# Mutational analysis of a nanobody designed against bacterial archease

The target was the bacterial protein archease.

Target sequence: MKKFETLDISGDVGLKVWAQELGELFENAALGMFELITNTDAVSEKEEKEIAIEASDNDSLLVRWLNELIFYFDTYGFIGKRFNVNIEDKKLKAKVFGATFDPESNESRLLVKAATYHMLSLKKTDSLWEATVIFDI

Starting nanobody (numbered sequentially, not by an antibody scheme): QVQLQESGGGLVQAGGSLRLSCAASGSIFSIFYIGWYRQAPGKEREFVAAIYRGDNTVYRDSVKGRFTISRDNAKNTVYLQMNSLKPEDTAVYYCAALRRGSYFYPDYWGQGTQVTVSS

Predicted structure:
Amino acid sequence: MKKFETLDISGDVGLKVWAQELGELFENAALGMFELITNTDAVSEKEEKEIAIEASDNDSLLVRWLNELIFYFDTYGFIGKRFNVNIEDKKLKAKVFGATFDPESNESRLLVKAATYHMLSLKKTDSLWEATVIFDI
Amino acid sequence: QVQLQESGGGLVQAGGSLRLSCAASGSIFSIFYIGWYRQAPGKEREFVAAIYRGDNTVYRDSVKGRFTISRDNAKNTVYLQMNSLKPEDTAVYYCAALRRGSYFYPDYWGQGTQVTVSS
């Protein structure tokens, strides 16, 4: 099953994301975002970050999740490669495995500034979760 | 605008040490990382070392253990301490900075400072 695809809408960059479970959707969204930044195949799993956040609804939780990852990227150059996301009652706990971006070996793509609420969508259709998120670059 | 001014280059014998300085000014609070690249005659410019906003560092493999990048926030200056220098380290060294933009590659470059390591 396709996990995500890149969207280019009127000069905005975003993702369409699919998964069978909500936690998996957040994992696929995170990986898709880091693919906008670099080729994640070339990123090692030398480092681990733990993230715990909550929000009033799943839509806001998704935006906060991606913006927390962007914070780690902005501060430490951290690129996530593998994700373990658990969501219960709009509370998210995750372990993220990755590495600091290495200008020698990692490809430079887009610098993502923020996940936004613009055209944000998160819904379950039949037995499939899907989301749309647009980034500020 | 970010302005970068390198200093500290020169001629040194193999096995010796130099410390390069990069003074940054202008819109420096938006800098994502700042670091050093080098270019030997006839070769492509190559990454040497960088320091991120959170003070974590990344080094080219060939300089690990010999070079140390550090930052003095009070002076807005980044240093490259280069120890155990080898003739292969001979190059023009450029300070470079990435401010947040559309592409993830340094936007600002200094004029360069020559480092020459004699055998």

All structures and binding outcomes described here were predicted by computer, not measured.

1. Threonine in place of Tyr103, in CDR3 of the binder, likely made it neither tighter nor looser than its parent, the starting nanobody. The tyrosine had only grazed target Arg109, and the threonine made no lasting contact. Elsewhere, binder Val58 lost its contact with target Asp102, and binder Phe104 lost a backbone hydrogen bond to target Ser108. Neither these interactions nor the ring at position 103 appeared essential. The parent was retained.

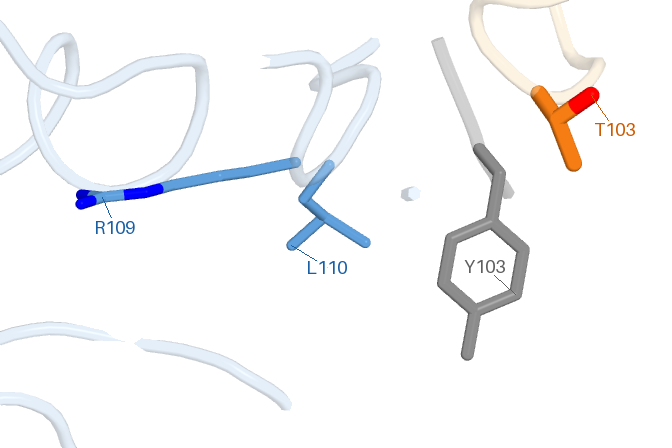
Threonine (orange) in place of binder Tyr103 (gray), with target Arg109 and Leu110 (blue). Dashes in these pictures mark polar contacts in a single prediction; a bond that most other predictions lack is treated as absent in the text.

2. Relative to the parent, glutamate in place of Asn56 together with tryptophan in place of Tyr103 seemed, in the model, to strongly disfavor complex formation. Binder Asn56, in CDR2, had rested against target Tyr76 and hydrogen-bonded to its backbone, whereas binder Tyr103 had been marginal. The mutant could not be placed reliably on the target. A longer, charged side chain without an amide donor may have suited position 56 poorly, but the bulky tryptophan could also have contributed.

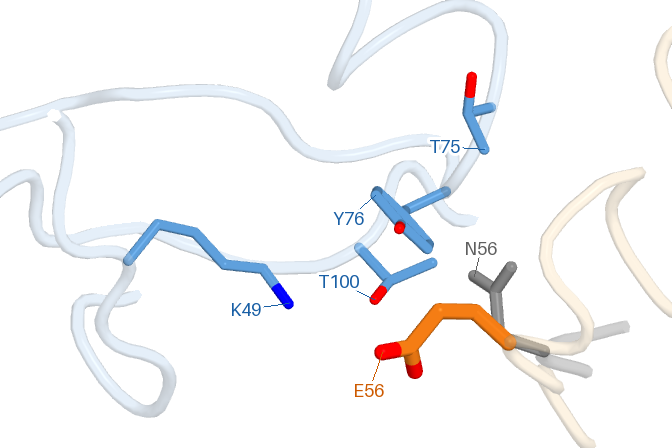
Glutamate in place of binder Asn56, with target Lys49, Thr75, Tyr76 and Thr100.

3. Leucine in place of Gly54 was predicted to reduce affinity sharply compared with the parent. This CDR2 glycine had formed a main-chain hydrogen bond with the backbone of target Thr75, and no dependable binding mode was found after its replacement. Glycine lets backbones approach closely and adopts turn conformations that other residues resist, so leucine may have crowded the target or distorted the loop.

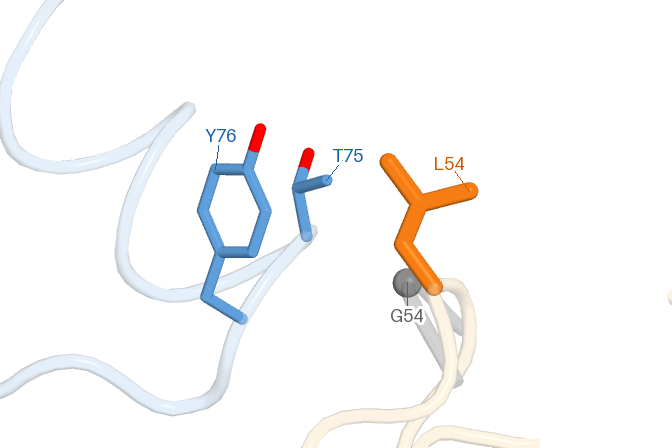
Leucine in place of binder Gly54, with target Thr75 and Tyr76.

4. Our calculations indicated that serine in place of Val58 strongly disfavored complex formation. In the parent, this CDR2 valine had lain against target Thr100 and Asp102, but the mutant had no well-defined position on the target. Serine is smaller and more polar, and it probably could not supply the nonpolar surface with which valine covered this patch.

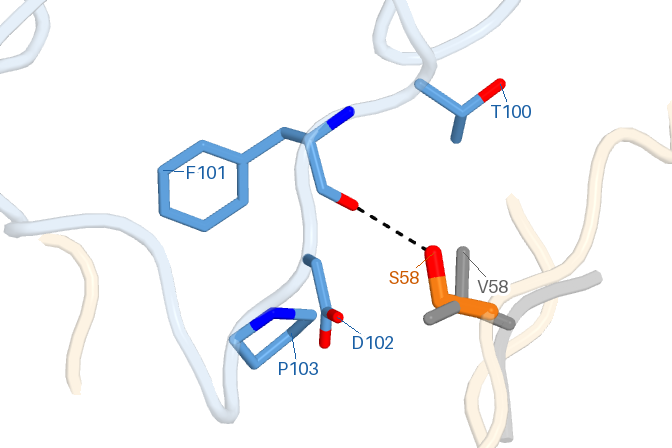
Serine in place of binder Val58, with target Thr100, Phe101, Asp102 and Pro103.

5. Threonine in place of Tyr52 was expected to make the nanobody a much looser binder than the parent. From CDR2, the tyrosine had spanned target Tyr76, Gly77 and Thr100 and hydrogen-bonded to the backbone of target Phe101. No credible complex emerged for the mutant. Although threonine also carries a hydroxyl, it was presumably too short to reach the same partner or fill the space left by the ring.

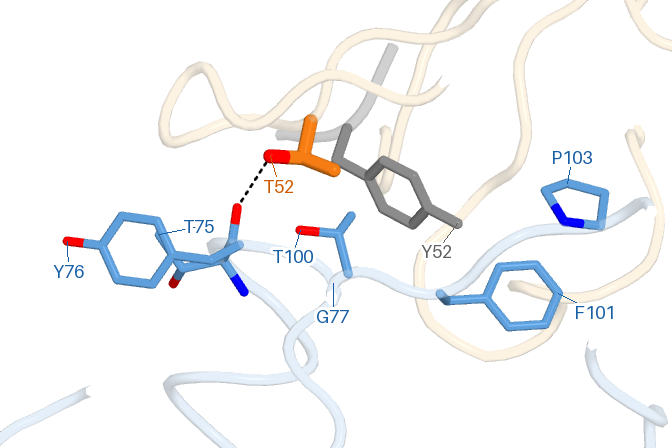
Threonine in place of binder Tyr52, with target Thr75, Tyr76, Gly77, Thr100, Phe101 and Pro103.

6. Phenylalanine in place of Asn56, combined with valine in place of Phe104, appeared in the calculations to disfavor complex formation greatly. Binder Phe104, in CDR3, had occupied a largely hydrophobic site formed by target Ile37, Phe73, Phe101 and Ser108, while its backbone bonded to target Ser108 and Arg109. The mutant's binding geometry was uncertain. Valine may have underfilled this site, and phenylalanine at position 56 had no side-chain donor for the backbone of target Tyr76, but the two effects could not be separated.

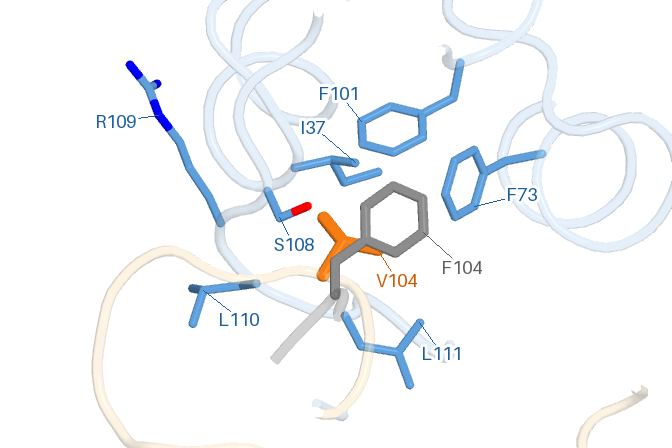
Valine in place of binder Phe104, with target residues including Ile37, Phe73, Phe101 and Ser108.

7. Serine in place of Gly101, compared with the parent, was predicted to enhance affinity. The CDR3 glycine had lightly touched target Leu111 and Lys113. The serine brushed only Leu111, and binder Val58 lost its contact with target Asp102, so the contacts did not explain the gain. One possibility was that serine, being less flexible than glycine, steadied the loop. This mutant became the parent.

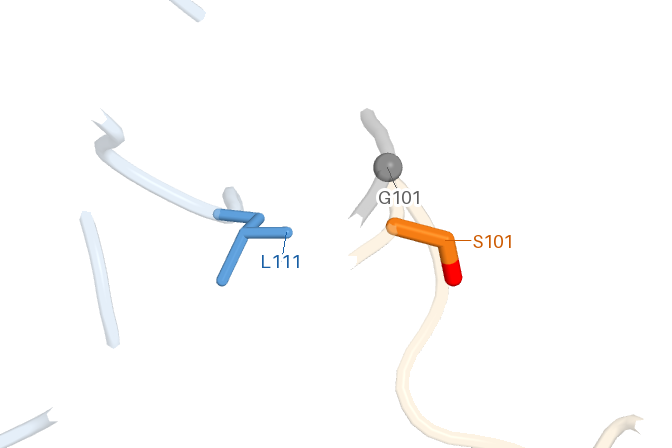
Serine in place of binder Gly101, with target Leu111.

8. Our calculations indicated that tyrosine in place of Val58 with aspartate in place of Phe104 heavily disfavored complex formation. In the new parent, binder Val58 had contacted target Thr100, and binder Phe104 had nestled among target Ile37, Phe73, Phe101, Ser108 and Leu111. The mutant yielded no trustworthy complex. Burying a carboxylate among mostly nonpolar side chains would probably be costly, although the tyrosine may also have been too large for position 58.

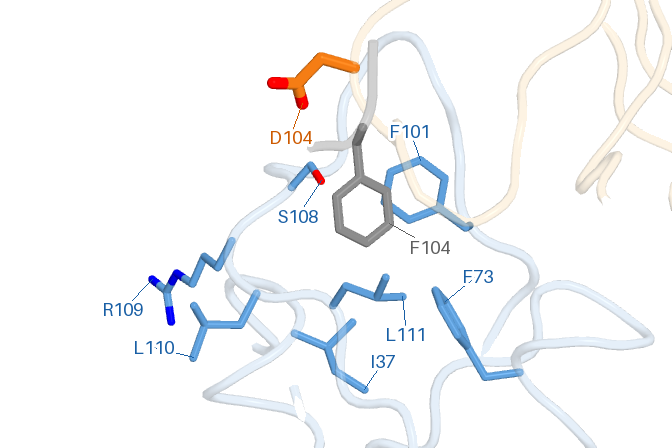
Aspartate in place of binder Phe104, with target residues including Ile37, Phe73, Phe101 and Leu111.

9. Serine in place of Val58, now in the Ser101 background, was predicted to give a much looser binder than the parent. Here the valine had contacted only target Thr100, yet its replacement again left the nanobody without a reliable placement. So large an effect from so modest a contact suggested that the valine might also support the local structure of the binder.

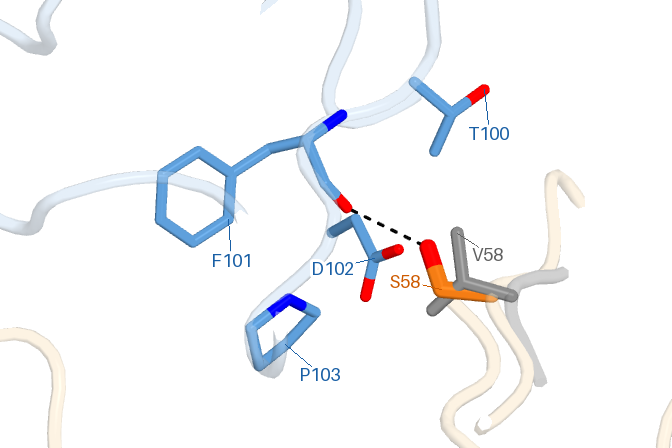
Serine in place of binder Val58, shown with target Thr100 through Pro103.

10. Relative to the parent, threonine in place of Phe32 with phenylalanine in place of Arg53 seemed to disfavor formation of the modelled complex. Binder Phe32, in CDR1, had leaned on target Phe73 and Asp74, whereas threonine reached only Asp74. In CDR2, Arg53 had skimmed target Asp74 and Thr75, and its replacement formed a backbone-to-backbone hydrogen bond with Thr75. Losing the contact between aromatic rings may have outweighed that bond, though removing a positive charge near target Asp74 could also have mattered.

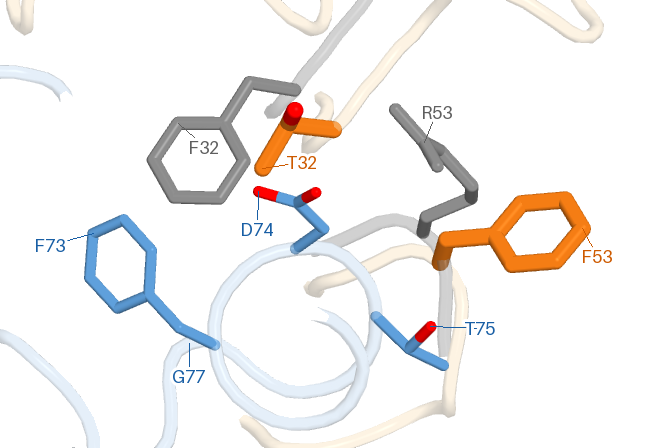
Threonine and phenylalanine in place of binder Phe32 and Arg53, with target Phe73, Asp74, Thr75 and Gly77.

11. Aspartate in place of Tyr52 together with glutamate in place of Gly54 was predicted to reduce affinity severely. In the parent, the tyrosine had covered target Tyr76, Gly77 and Thr100 and bonded to the backbone of target Phe101, while the glycine had bonded to that of target Thr75. No convincing bound arrangement was obtained. The lost ring, the added bulk at position 54 and repulsion between two neighboring carboxylates were all plausible causes.

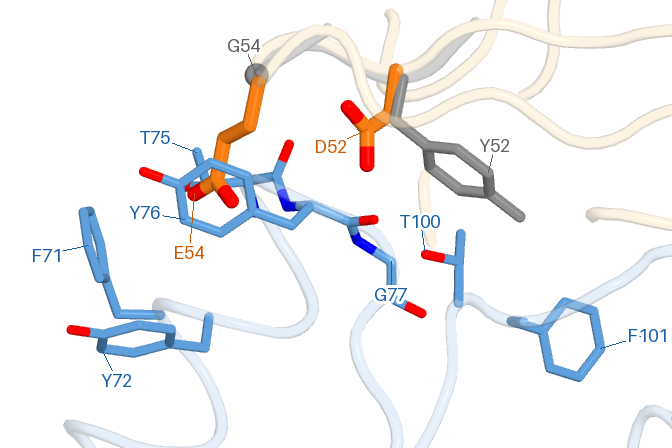
Aspartate and glutamate in place of binder Tyr52 and Gly54, overlaid on the parent's pose, with target residues including Thr75, Tyr76, Gly77 and Thr100.

12. Our calculations indicated that threonine in place of Tyr103, this time alongside Ser101, was about neutral toward complex formation. Neither side chain engaged the target persistently. As in the first mutant, the ring appeared dispensable, even though the adjacent binder residue, Phe104, made extensive contact. The mutation was not carried forward.

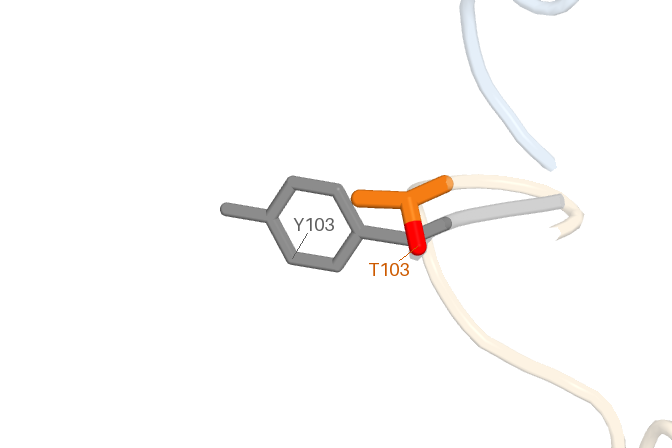
Threonine in place of binder Tyr103, with no target residue near enough to be shown.

13. Alanine in place of Gly54 with arginine in place of Ser102 likely made the binder far looser than the parent, according to the model. The alanine kept the backbone hydrogen bond to target Thr75 and pressed against Thr75 and Tyr76. In CDR3, Ser102 had scarcely met target Arg109 and Leu111, whereas arginine formed a main-chain hydrogen bond with Leu111 and reached target Ile137. Binder Tyr103 gained contact with target Leu110, but binder Asn56 lost a hydrogen bond to target Thr100. The added contacts may have come at the price of strain in either loop.

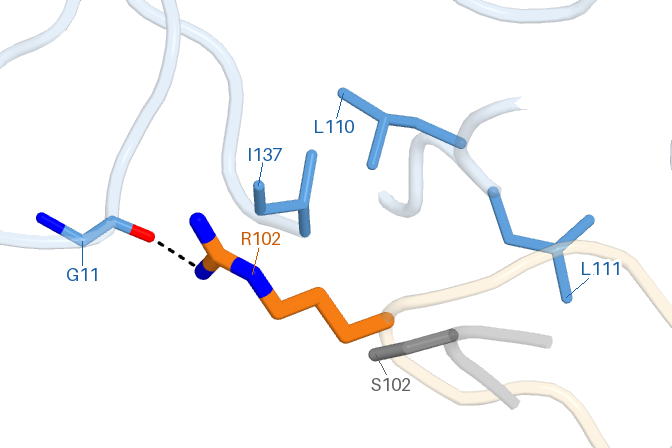
Arginine in place of binder Ser102, with target Gly11, Leu110, Leu111 and Ile137.

14. Relative to the parent, valine in place of Phe32 seemed to disfavor complex formation in the calculations. The ring had rested on target Phe73 and Asp74, but valine made only glancing contact with Asp74. Binder Val58 regained target Asp102, and binder Arg100 gained contact with target Lys113 and a hydrogen bond to its backbone. These additions did not compensate, suggesting that a short, beta-branched side chain lacked the reach needed at position 32.

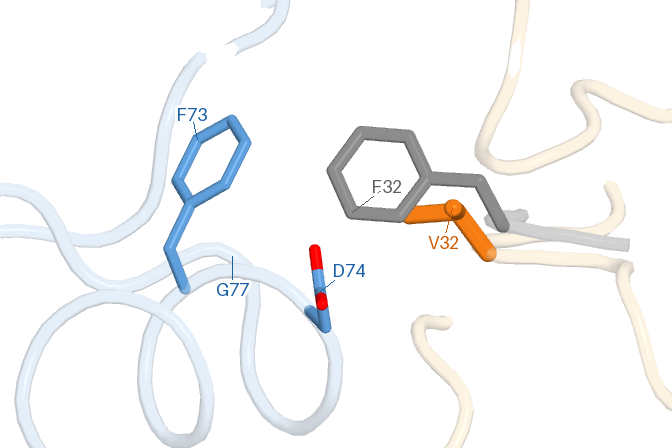
Valine in place of binder Phe32, with target Phe73, Asp74 and Gly77.

15. Alanine in place of Gly54 with aspartate in place of Asn56 was predicted to lower affinity greatly compared with the parent. Binder Gly54 had bonded to the backbone of target Thr75, and binder Asn56 had lain against target Tyr76, hydrogen-bonding to its backbone and to target Thr100. The mutant could not be positioned with any certainty. Aspartate resembles asparagine in shape but lacks its amide donor, which may have broken this network. The extra methyl group at position 54 could equally have been responsible.

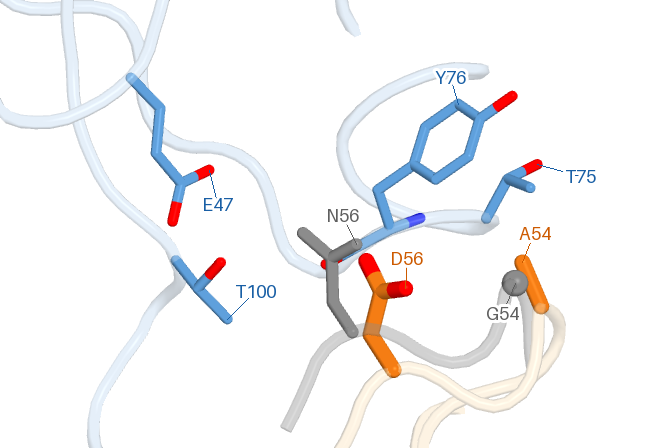
Alanine and aspartate in place of binder Gly54 and Asn56, with target Glu47, Thr75, Tyr76 and Thr100.

16. Our calculations indicated that leucine in place of Phe32 together with tryptophan in place of Tyr52 strongly favored complex formation. The leucine kept contact with target Asp74 but not Phe73. The tryptophan retained target Tyr76 and Gly77, gave up target Thr100 and the hydrogen bond to target Phe101, and instead lay against target Phe73 and Phe101. Binder Arg100 also gained contact with target Lys113. The larger indole may have filled this aromatic patch more completely, taking over the contact that position 32 relinquished, although neither mutation was tested alone. This double mutant became the parent.

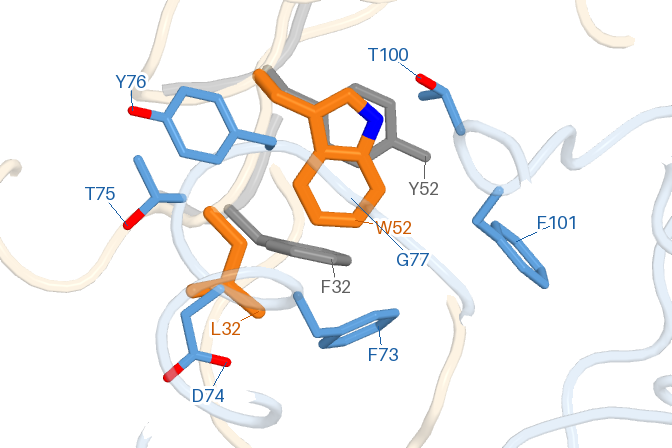
Leucine and tryptophan in place of binder Phe32 and Tyr52, with target residues including Phe73, Asp74, Tyr76, Gly77 and Phe101.

17. Tyrosine in place of Phe104 was expected to make the binder much looser than its new parent. The tyrosine still contacted target Ile37, Phe73, Ser108, Leu110 and Leu111 and kept the backbone hydrogen bond to Ser108, losing only target Phe101. The penalty was large for so small a change in contacts, perhaps because the hydroxyl had to shed water to enter a snug, mostly nonpolar site. Phenylalanine was retained.

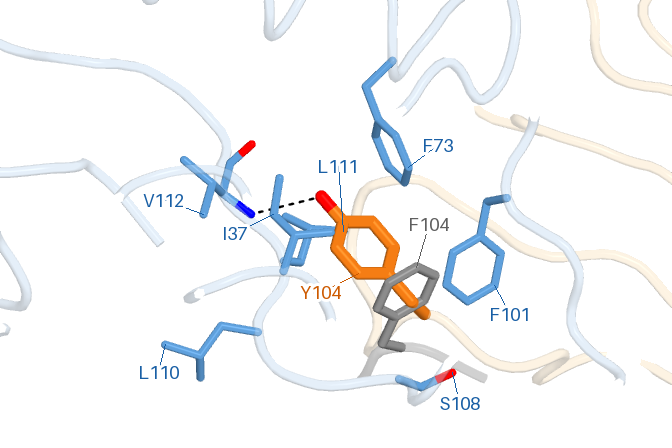
Tyrosine in place of binder Phe104, with target residues including Ile37, Phe73, Phe101, Ser108, Leu110 and Leu111.

18. Relative to the parent, histidine in place of Gly54 seemed to strongly disfavor formation of the predicted complex. The backbone hydrogen bond to target Thr75 survived, and the histidine added contacts with target Thr75 and Tyr76, so lost contacts did not account for the result. Taken with the leucine, glutamate and alanine mutants, it suggested that this position depended on the small size or backbone freedom of glycine. The parent was kept.

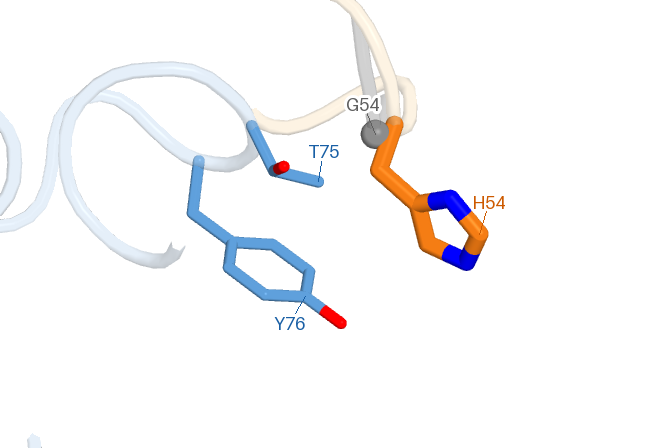
Histidine in place of binder Gly54, with target Thr75 and Tyr76.

The best design overall was mutant 16, which carried leucine in place of Phe32, tryptophan in place of Tyr52 and serine in place of Gly101. It was predicted to bind far better than the starting nanobody, and its interface was modelled with confidence.

Final sequence: QVQLQESGGGLVQAGGSLRLSCAASGSIFSILYIGWYRQAPGKEREFVAAIWRGDNTVYRDSVKGRFTISRDNAKNTVYLQMNSLKPEDTAVYYCAALRRSSYFYPDYWGQGTQVTVSS

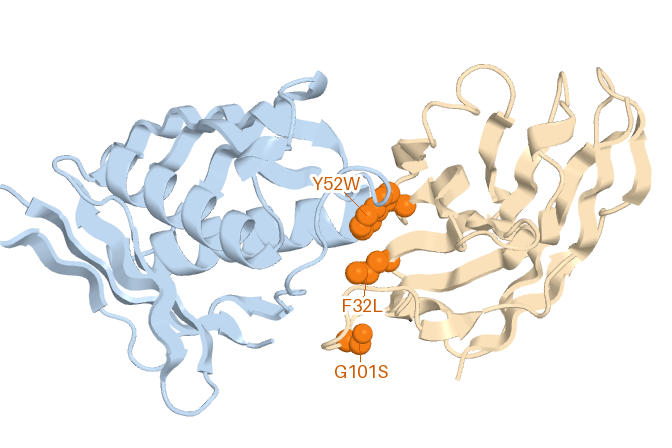
The whole final complex, with the target in pale blue, the binder in pale orange and the side chains that differ from the start as orange spheres.

Overall, the predictions favored a binder with two aromatic anchors on the target surface around Phe73 and Phe101. One was phenylalanine at binder position 104, which also reached target Ile37, Leu110 and Leu111. The other was a large ring at position 52, with the best result coming from tryptophan paired with leucine at position 32. In CDR2, the predictions favored glycine at 54 against the backbone of target Thr75, asparagine at 56 for hydrogen bonds to target Tyr76 and Thr100, and nonpolar valine at 58. In CDR3, serine was preferred to glycine at 101, while position 103 accepted tyrosine or threonine. Binder Arg60 and Arg100 formed salt bridges with target Glu104 and Asp74, respectively, and binder Tyr33 and Phe47 rested on target Pro103, although none of these positions was varied.

The predictions argued against any added side chain at binder position 54, small residues at 52, serine at 58, short beta-branched residues at 32 and even an extra hydroxyl on the ring at 104. Replacements of Asn56 also fared poorly, but were tested only alongside other mutations. Additional contacts did not by themselves improve predicted binding to this target.